# Minibinder design against an Actinomycetota DinB-like domain-containing protein

This site on a DinB-like domain-containing protein from Actinomycetota poses a problem of mixed chemistry. Its mostly helical surface sets aliphatic and aromatic side chains among arginines, acids and neutral polar groups, so a binder has to cover nonpolar surface without stranding charges away from water.

Target sequence: MILADLQSRLRIALTNTLVEEWTLFTPTTGTSRPSARTIAFHLGWYLRQTVERTWSVDSEYDRSGMVLEQAVQFDGDTRHVPDLIVHQRGLLGPEHNLLLAHVSVDEASGPDDVPELSSAQALQRRFGYRYAMLLDLRLHVEGRRASVTPYWQWATLEKGAESPEPVAVYTPRVLAEITERARRAGD

Starting minibinder, 90 residues: MEFTKIDIRNLAYYSKSLANMYRGAKANSGNPENAEKAKRYKSRMKALKLFVKDYQKDKELAKSMAKIFELAENGEDEAFEKELEKALRS

Co-folded model of the target and the binder:
Amino acid sequence: MILADLQSRLRIALTNTLVEEWTLFTPTTGTSRPSARTIAFHLGWYLRQTVERTWSVDSEYDRSGMVLEQAVQFDGDTRHVPDLIVHQRGLLGPEHNLLLAHVSVDEASGPDDVPELSSAQALQRRFGYRYAMLLDLRLHVEGRRASVTPYWQWATLEKGAESPEPVAVYTPRVLAEITERARRAGD
Amino acid sequence: MEFTKIDIRNLAYYSKSLANMYRGAKANSGNPENAEKAKRYKSRMKALKLFVKDYQKDKELAKSMAKIFELAENGEDEAFEKELEKALRS
Repeated sequence: MILADLQSRLRIALTNTLVEEWTLFTPTTGTSRPSARTIAFHLGWYLRQTVERTWSVDSEYDRSGMVLEQAVQFDGDTRHVPDLIVHQRGLLGPEHNLLLAHVSVDEASGPDDVPELSSAQALQRRFGYRYAMLLDLRLHVEGRRASVTPYWQWATLEKGAESPEPVAVYTPRVLAEITERARRAGD
Repeated sequence: MEFTKIDIRNLAYYSKSLANMYRGAKANSGNPENAEKAKRYKSRMKALKLFVKDYQKDKELAKSMAKIFELAENGEDEAFEKELEKALRS
């Protein structure tokens, strides 16, 4: 699977997560934000809808020695278990390990708050994952309204980390337009 | 309107996602919530076909995309990827 195909599958999965699970992001009676773990679960579910049955999509996968002392000690950030992986579960070798991803949910207000990809890259190098990715969901809450501005940052074993870039997701408007056209067609 | 390669990939994988979600919801439609989801997913699949038919001016690409959507509905993953690759070479 080439990177452009994987990116499109993730783009659709993220779009579905935002549309179908929007109440994860809306304010509750507390001021707490959704956990990255909860978002990774839903994102993984929608990502599975875009991949072949030969691929497994797992969250918090800690088998095959995924929990490493080095990952725990890395940079004071204790992300020692990947938030999300795409692999052929039970098979070994780089051709079976496609994506290792972390998810961050942040009200980042400046460049100093950009989450680092480095913990995902440490796991990527250790276990031979073709791609590492950080999905950074910049959540902004104003009163009862929420907005999410998604960014992602990619790394390959050969090139290392690339610069963060915005994720172009389908908006609810595009999905609404598709649905409206179906009604006009008389169904 | 002319679809970019990004548009073609996104529409293809959206159809695959809808088809997979439809099959899951349909299989569990004894629960009324899943029956309603199945109706919604099927309606979106139909709307996606009409959207491409109405707005793609390249008749060969539109025919290829219609085939991609059919293969997604039938769960034919290998044929789906072959047809998508063909559409992207245009």

All structures and binding effects described here come from prediction, not measurement. Each round mutates the incumbent, the best design so far. Target residues are marked as such, and all others belong to the binder.

Round 1. Tyr13 to Gln comes with Glu81 to Leu. Tyr13, on helix 1, lies against target Asp5, Ser8 and Arg9 and hydrogen-bonds to that arginine, which also pairs with Glu81 on helix 4. The predicted verdict is greatly reduced binding. Neither replacement holds a contact and the binder shifts, plausibly because target Arg9 loses both partners.

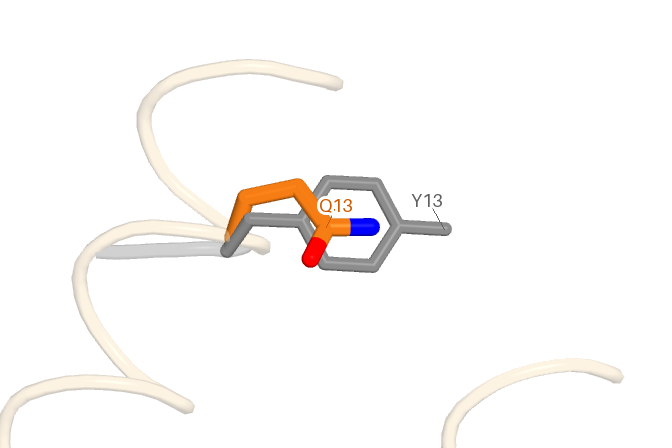
Tyr13 to Gln, with the old binder overlaid on the new pose, the old side chain gray and the new orange; target residues, blue in close-ups, are too distant to appear. Here and below, any dashes link polar atoms that lie close in one sampled model; the text goes by what most predictions agree on, which may be fewer bonds.

Round 2. Helix 1 takes Arg9 to Pro and Tyr14 to Trp. Arg9 touches target Ala4 and pairs with target Asp5; Tyr14 rests on target Ile12 and Leu175. Verdict: a large computed loss. Trp14 additionally reaches target Tyr170 and Ile178, but Pro9 only grazes target Ser8. Proline removes a salt bridge and may distort the helix, though the bulkier ring could also contribute.

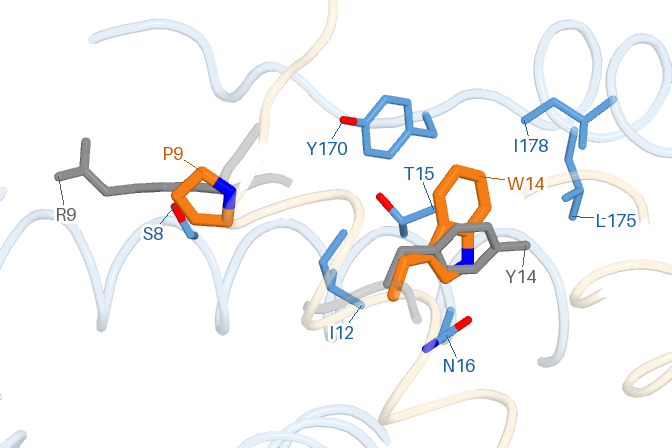
Tyr14 to Trp and Arg9 to Pro, with target Ser8, Ile12, Tyr170, Leu175 and Ile178.

Round 3. Asn10 to Thr joins Glu81 to Asp. Asn10, on helix 1, hydrogen-bonds to target Ser8 and touches target Tyr170, while Glu81 pairs with target Arg9. With these mutations, the modelled association seems to deteriorate sharply. No reliable pose emerges, so contacts cannot explain the result.

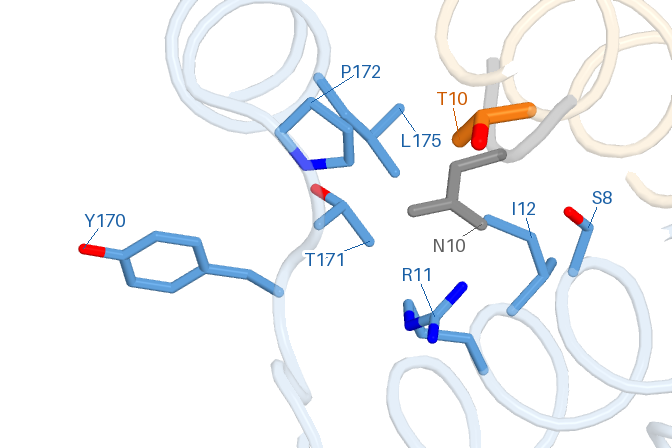
Asn10 to Thr, with target Ser8, Arg11, Ile12 and Tyr170.

Round 4. Asn10 to Ser shortens the partner of target Ser8 and Tyr170, and Arg44 to His replaces a helix 2 residue salt-bridged to target Glu20. The verdict on this pair is much weaker predicted binding. The binder cannot be placed with confidence, and the idea that shorter side chains miss their partners remains a guess.

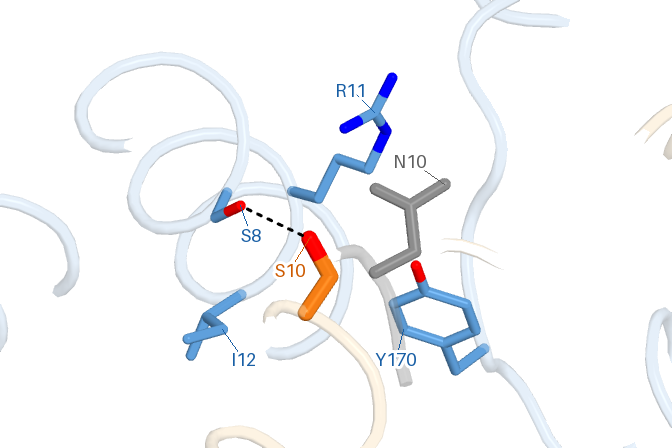
Asn10 to Ser, with target Ser8, Arg11, Ile12 and Tyr170.

Round 5. Tyr55 to Lys on helix 2 and Arg89 to Lys in the terminal loop replace residues with no steady target contact. Verdict: a predicted gain, and both are carried forward. Lys55 forms a salt bridge with target Glu177, despite nearby target Arg181, and Tyr14 picks up target Ile178. The new charge pair is the likelier cause, since Lys89 stays off the interface, but neither mutation is tested alone.

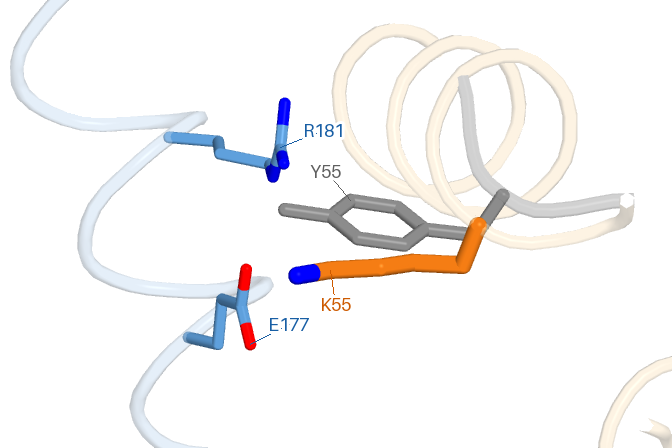
Tyr55 to Lys, with target Glu177 and Arg181.

Round 6. Asn10 to Ile comes with Leu50 to Phe. Asn10 meets target Ser8 and Tyr170; Leu50, on helix 2, brushes target Arg181. With both changes, the computed association seems to weaken greatly. Ile10 lies against target Ser8, Arg11 and Ile12 without the hydrogen bond, and Phe50 remains marginal. A hydrocarbon side chain probably suits the serine and arginine poorly.

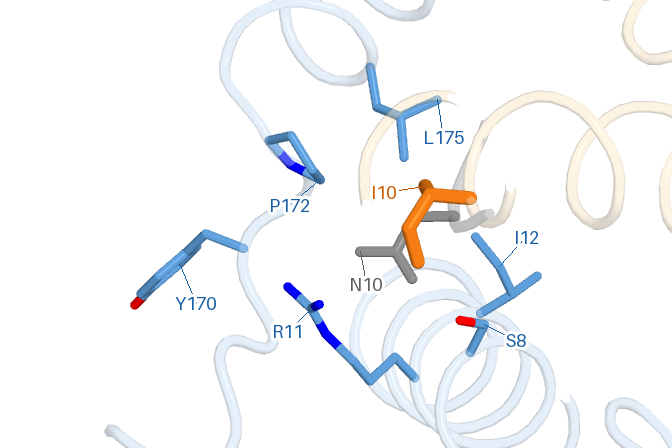
Asn10 to Ile, with target Ser8, Arg11, Ile12 and Tyr170.

Round 7. Asn10 to Asp puts a charge beside target Ser8 and Tyr170, while Met45 to Glu on helix 2 and Glu85 to Asp on helix 4 alter residues without steady contacts. The predicted verdict is far weaker binding. There is no dependable pose from which to apportion the loss among the three.

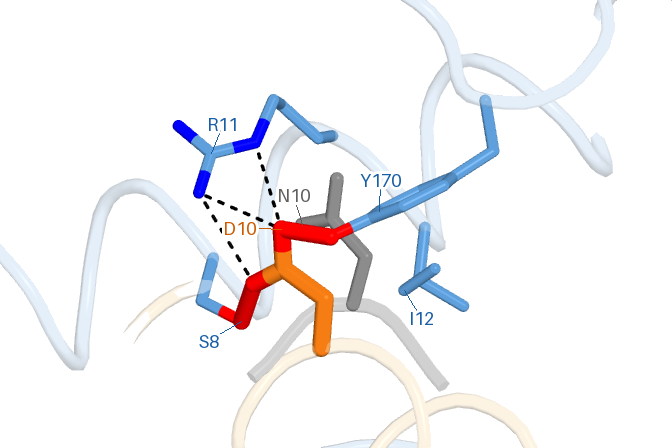
Asn10 to Asp, with target Ser8, Arg11, Ile12 and Tyr170.

Round 8. Asp54 to Ser and Asp77 to Asn neutralize two acids. Asp54, on helix 2, pairs with target Arg181; Asp77, on helix 4, touches target Glu52. Verdict: a large modelled loss. Both positions disengage, the binder moves, and Tyr14 leaves target Ile178. The salt bridge may have been helping to hold this pose.

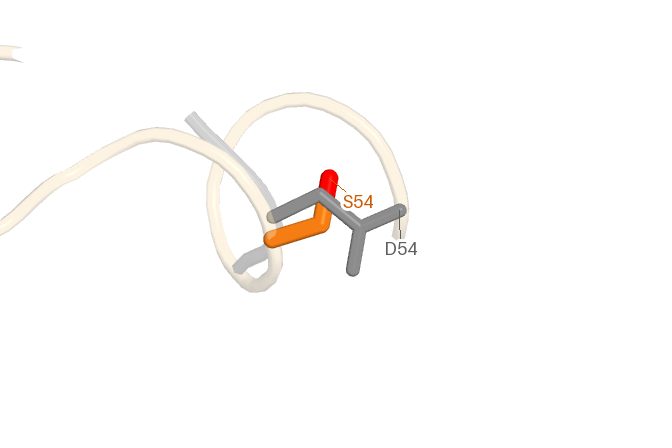
Asp54 to Ser, with the old binder overlaid on the new pose and no target residue near enough to draw.

Round 9. Arg44 to Gly and Lys55 to Tyr replace the salt-bridge partners of target Glu20 and Glu177, respectively. With these two, the predicted association seems to deteriorate severely. Gly44 scarcely reaches the target, and Tyr55 hydrogen-bonds to target Glu177. Although Arg40 takes up target Glu20, the lost charge pairs and a glycine that loosens helix 2 could explain the drop.

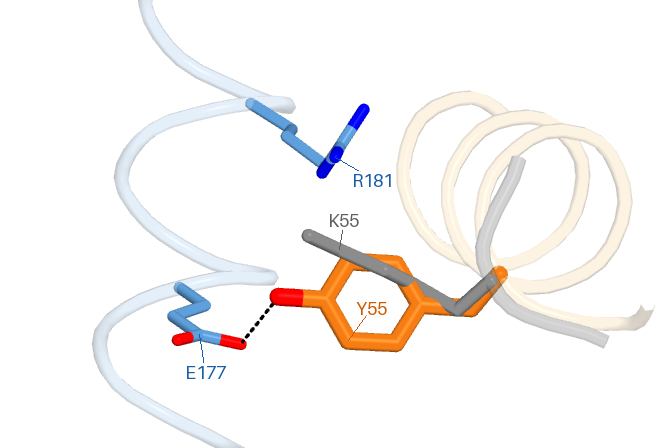
Lys55 to Tyr, with target Glu177 and Arg181.

Round 10. Asp7 to Gln on helix 1 accompanies Asn10 to Asp and Glu85 to Asp. Only Asn10 has steady contacts beforehand, with target Ser8 and Tyr170. The verdict on the trio is improved predicted binding, and all three enter the incumbent. In a shifted pose, Asp10 forms a salt bridge with target Arg11 and hydrogen-bonds to target Ser8 and Tyr170. Gln7 grazes target Tyr170, Asp85 stays clear, and Tyr14 trades target Leu175 for target Thr15 and Tyr170. The carboxylate looks well matched, but round 7 also contains Asp10 and Asp85. Its value therefore seems to depend on context: either Glu45 is harmful, or Asp10 needs the acid one turn away at position 7 removed, or both.

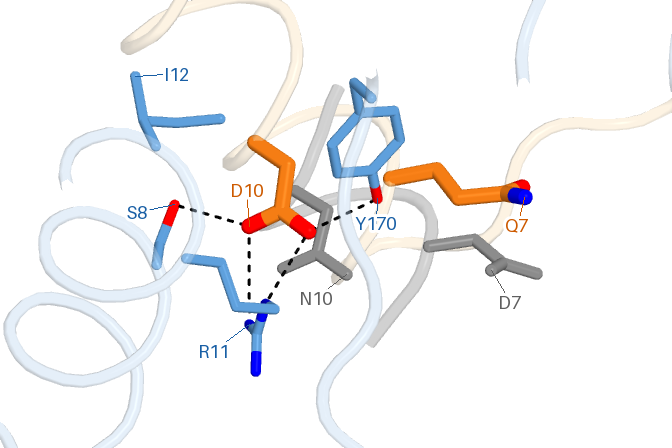
Asn10 to Asp and Asp7 to Gln, with target Ser8, Arg11, Ile12 and Tyr170.

Round 11. The mutations are Met21 to Asn, Arg40 to Phe and Phe51 to Trp. Met21, on helix 1, nestles against target Trp45, Tyr46 and Gln49. On helix 2, Arg40 pairs with target Glu20 and Phe51 covers target Leu175 and Ile178. Verdict: a heavy predicted loss. Asn21 makes only glancing contact, Phe40 has no steady partner, and Trp51 keeps just target Ile178. Poorer nonpolar packing and the missing salt bridge may both matter.

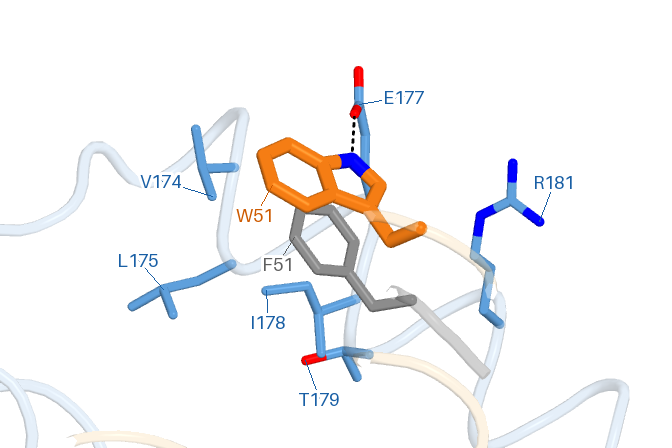
Phe51 to Trp, with target Leu175, Ile178, Thr179 and Arg181.

Round 12. Arg9 to Lys joins Arg44 to Tyr. Arg9 spans target Ala4, Asp5 and Ser8; Arg44 touches target Val19 and pairs with target Glu20. With both replaced, the modelled association seems to deteriorate. Lys9 keeps the salt bridge to target Asp5, whereas Tyr44 rests on target Val19 and Pro172 and forms none. That lost pairing may be responsible, though backbone hydrogen bonds involving target Ser8 and Gln49 also disappear.

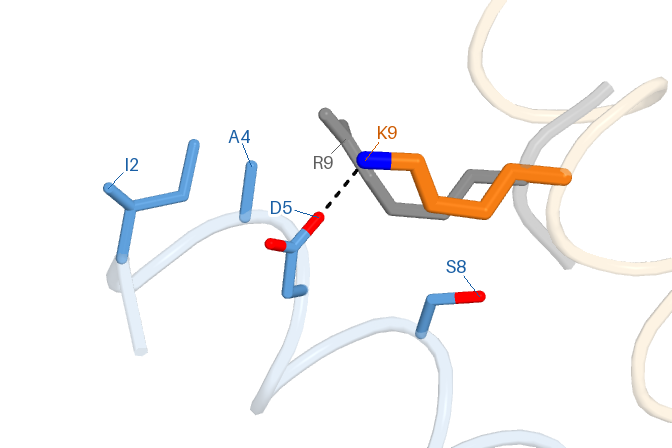
Arg9 to Lys, with target Ile2, Ala4, Asp5 and Ser8.

Round 13. Lys16 to Met changes a helix 1 residue that skims target Gln49 and Thr50, and Asn31 to Asp changes a loop residue with no steady contact. The computed verdict is improved binding, and both mutations are kept. Met16 settles onto target Thr50 while Asp31 stays off the target. Methionine probably packs better here, and it removes a positive charge that sits near target Arg9 in the starting design, but its effect is not isolated.

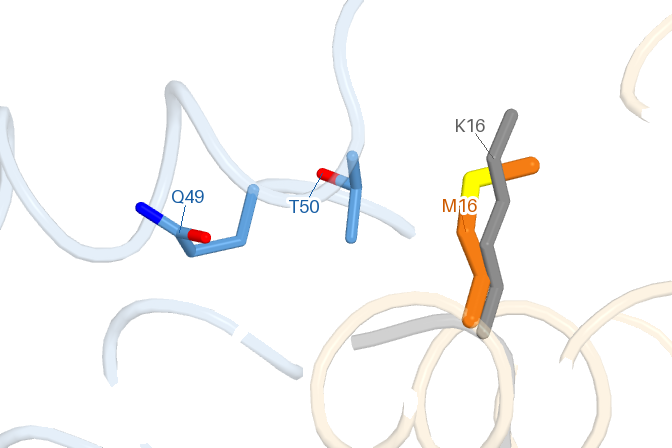
Lys16 to Met, with target Gln49 and Thr50.

Round 14. Ser17 to Glu comes with Glu81 to Leu. Ser17, on helix 1, hydrogen-bonds to target Asn16, and Glu81 pairs with target Arg9. Verdict: a predicted loss. Glu17 keeps the hydrogen bond and adds contacts with target Ile12, Gln49 and Thr50, Leu81 touches target Glu52, and the pose shifts. Partly burying an acid while surrendering a salt bridge may cost more than the extra contact returns.

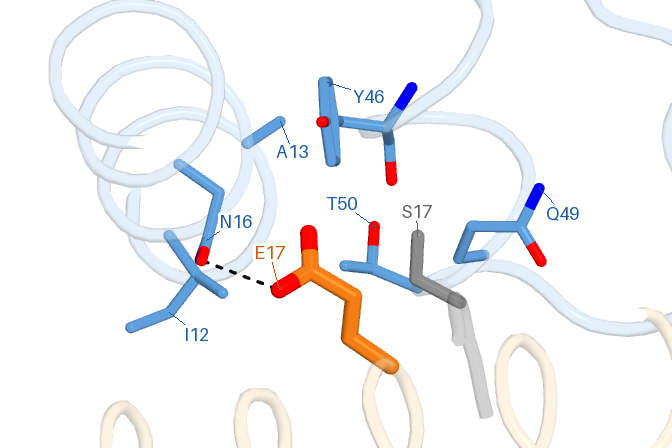
Ser17 to Glu, with target Ile12, Asn16, Gln49 and Thr50.

Round 15. Arg9 to Gln removes the charge paired with target Asp5, and Lys55 to Val changes a residue now resting on target Thr179. With these mutations, the predicted association seems to hold, and the incumbent stays. Gln9 hydrogen-bonds to target Asp5 and touches target Ser8, while Val55 meets target Thr179 and Ala182. Neither positive charge appears essential in this pose, although opposing effects could cancel.

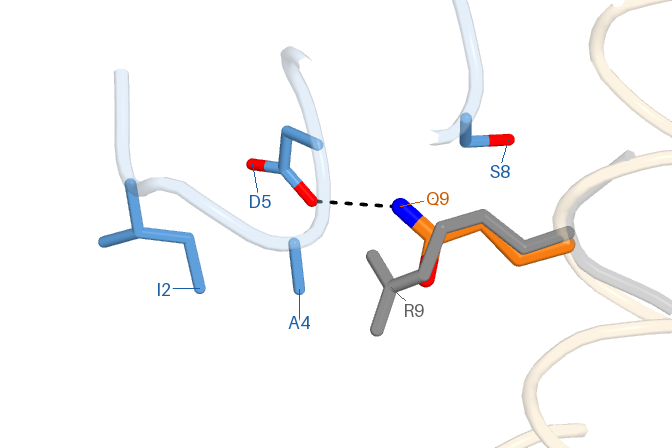
Arg9 to Gln, with target Ile2, Ala4, Asp5 and Ser8.

Round 16. Asp10 to Val joins Phe51 to Leu. Asp10 links target Ser8, Arg11 and Tyr170; Phe51 covers target Leu175 and Ile178. The verdict on the pair is greatly reduced binding in the model. No trustworthy pose results, but valine cannot supply the carboxylate's polar interactions, and leucine may cover less than the ring.

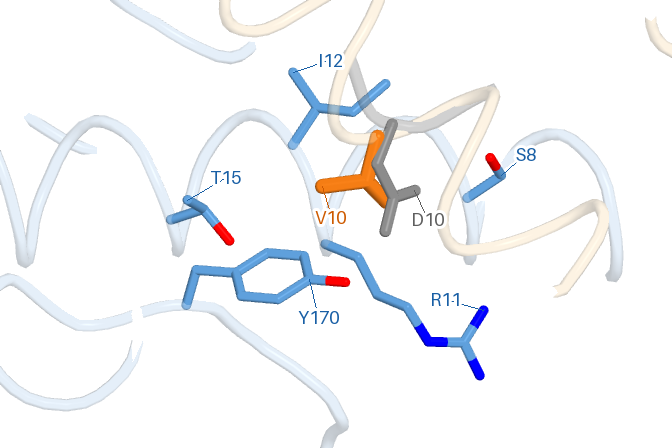
Asp10 to Val, with target Ser8, Arg11, Ile12, Thr15 and Tyr170.

Round 17. Tyr41 to Phe takes the hydroxyl from a helix 2 ring lying against target Glu20, and Glu81 to Asp shortens a partner of target Arg9. Verdict: about neutral for predicted binding, so neither is adopted. Phe41 keeps its contact, suggesting that the hydroxyl is dispensable. Asp81 loses the salt bridge and sits near the like-charged target Glu52, perhaps offset by new Tyr13 contacts with target Asp5 and Ser8.

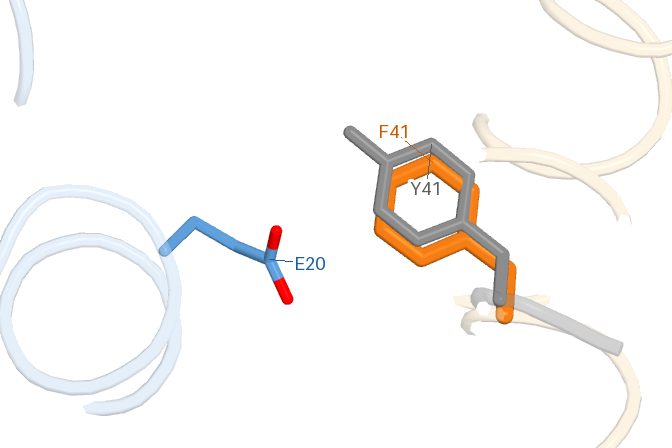
Tyr41 to Phe, with target Glu20.

Round 18. Asn20 to Ser accompanies Lys55 to Tyr. Asn20, on helix 1, hydrogen-bonds to the backbone of target Gln49, and Lys55 touches target Thr179. With this pair, the computed association seems to weaken. Ser20 still bonds to target Gln49, though no longer to its backbone, and Tyr55 lies on target Ile178 and Ala182. These modest exchanges do not clearly explain the loss.

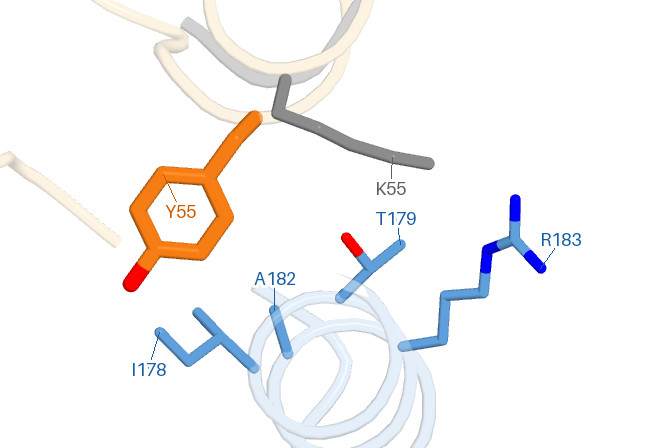
Lys55 to Tyr, with target Ile178, Thr179, Ala182 and Arg183.

The best design is the incumbent from round 13, which has a confidently modelled interface and is predicted to bind far better than the start. It carries Asp7 to Gln, Asn10 to Asp, Lys16 to Met, Asn31 to Asp, Tyr55 to Lys, Glu85 to Asp and Arg89 to Lys.

Final sequence: MEFTKIQIRDLAYYSMSLANMYRGAKANSGDPENAEKAKRYKSRMKALKLFVKDKQKDKELAKSMAKIFELAENGEDEAFEKELDKALKS

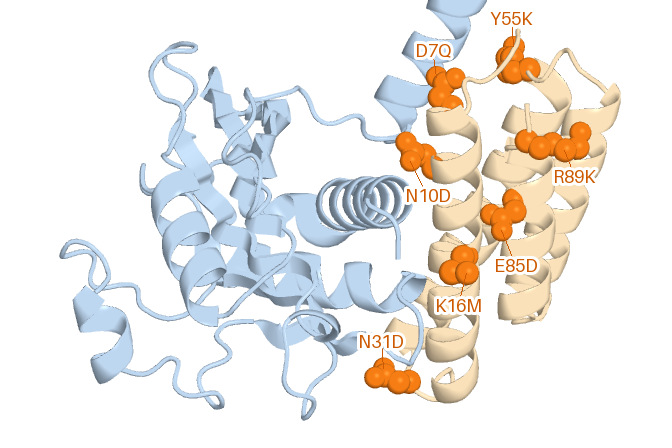
The whole final complex, with the target pale blue, the binder pale orange and side chains that differ from the start as orange spheres.

Because every round combines mutations, preferences at single positions are inferences. The predictions favor an interface carried mainly by helix 1, with Asp10 engaging target Ser8, Arg11 and Tyr170 in a design that also has Gln7 and Met45. They favor Tyr13 against target Arg9, Tyr14 over target Ile12, and methionines at 16 and 21 for target Thr50 and the target's Trp45 and Tyr46 rings. Compact, neutral Ser17 and Asn20 provide hydrogen bonds, and position 9 accepts arginine or glutamine facing target Asp5.

On helix 2, the predictions favor Arg40 and Arg44 around target Glu20, and Phe51 on target Leu175 and Ile178. Position 41 takes tyrosine or phenylalanine, and position 55 appears to suit lysine or valine better than tyrosine. On helix 4, position 81 tolerates either acid. The computed losses argue against hydrophobic residues, serine or threonine at 10, glutamate at 17, leucine at 81, proline or glycine within the contacting helices, and neutralizing Asp54 and Asp77 together.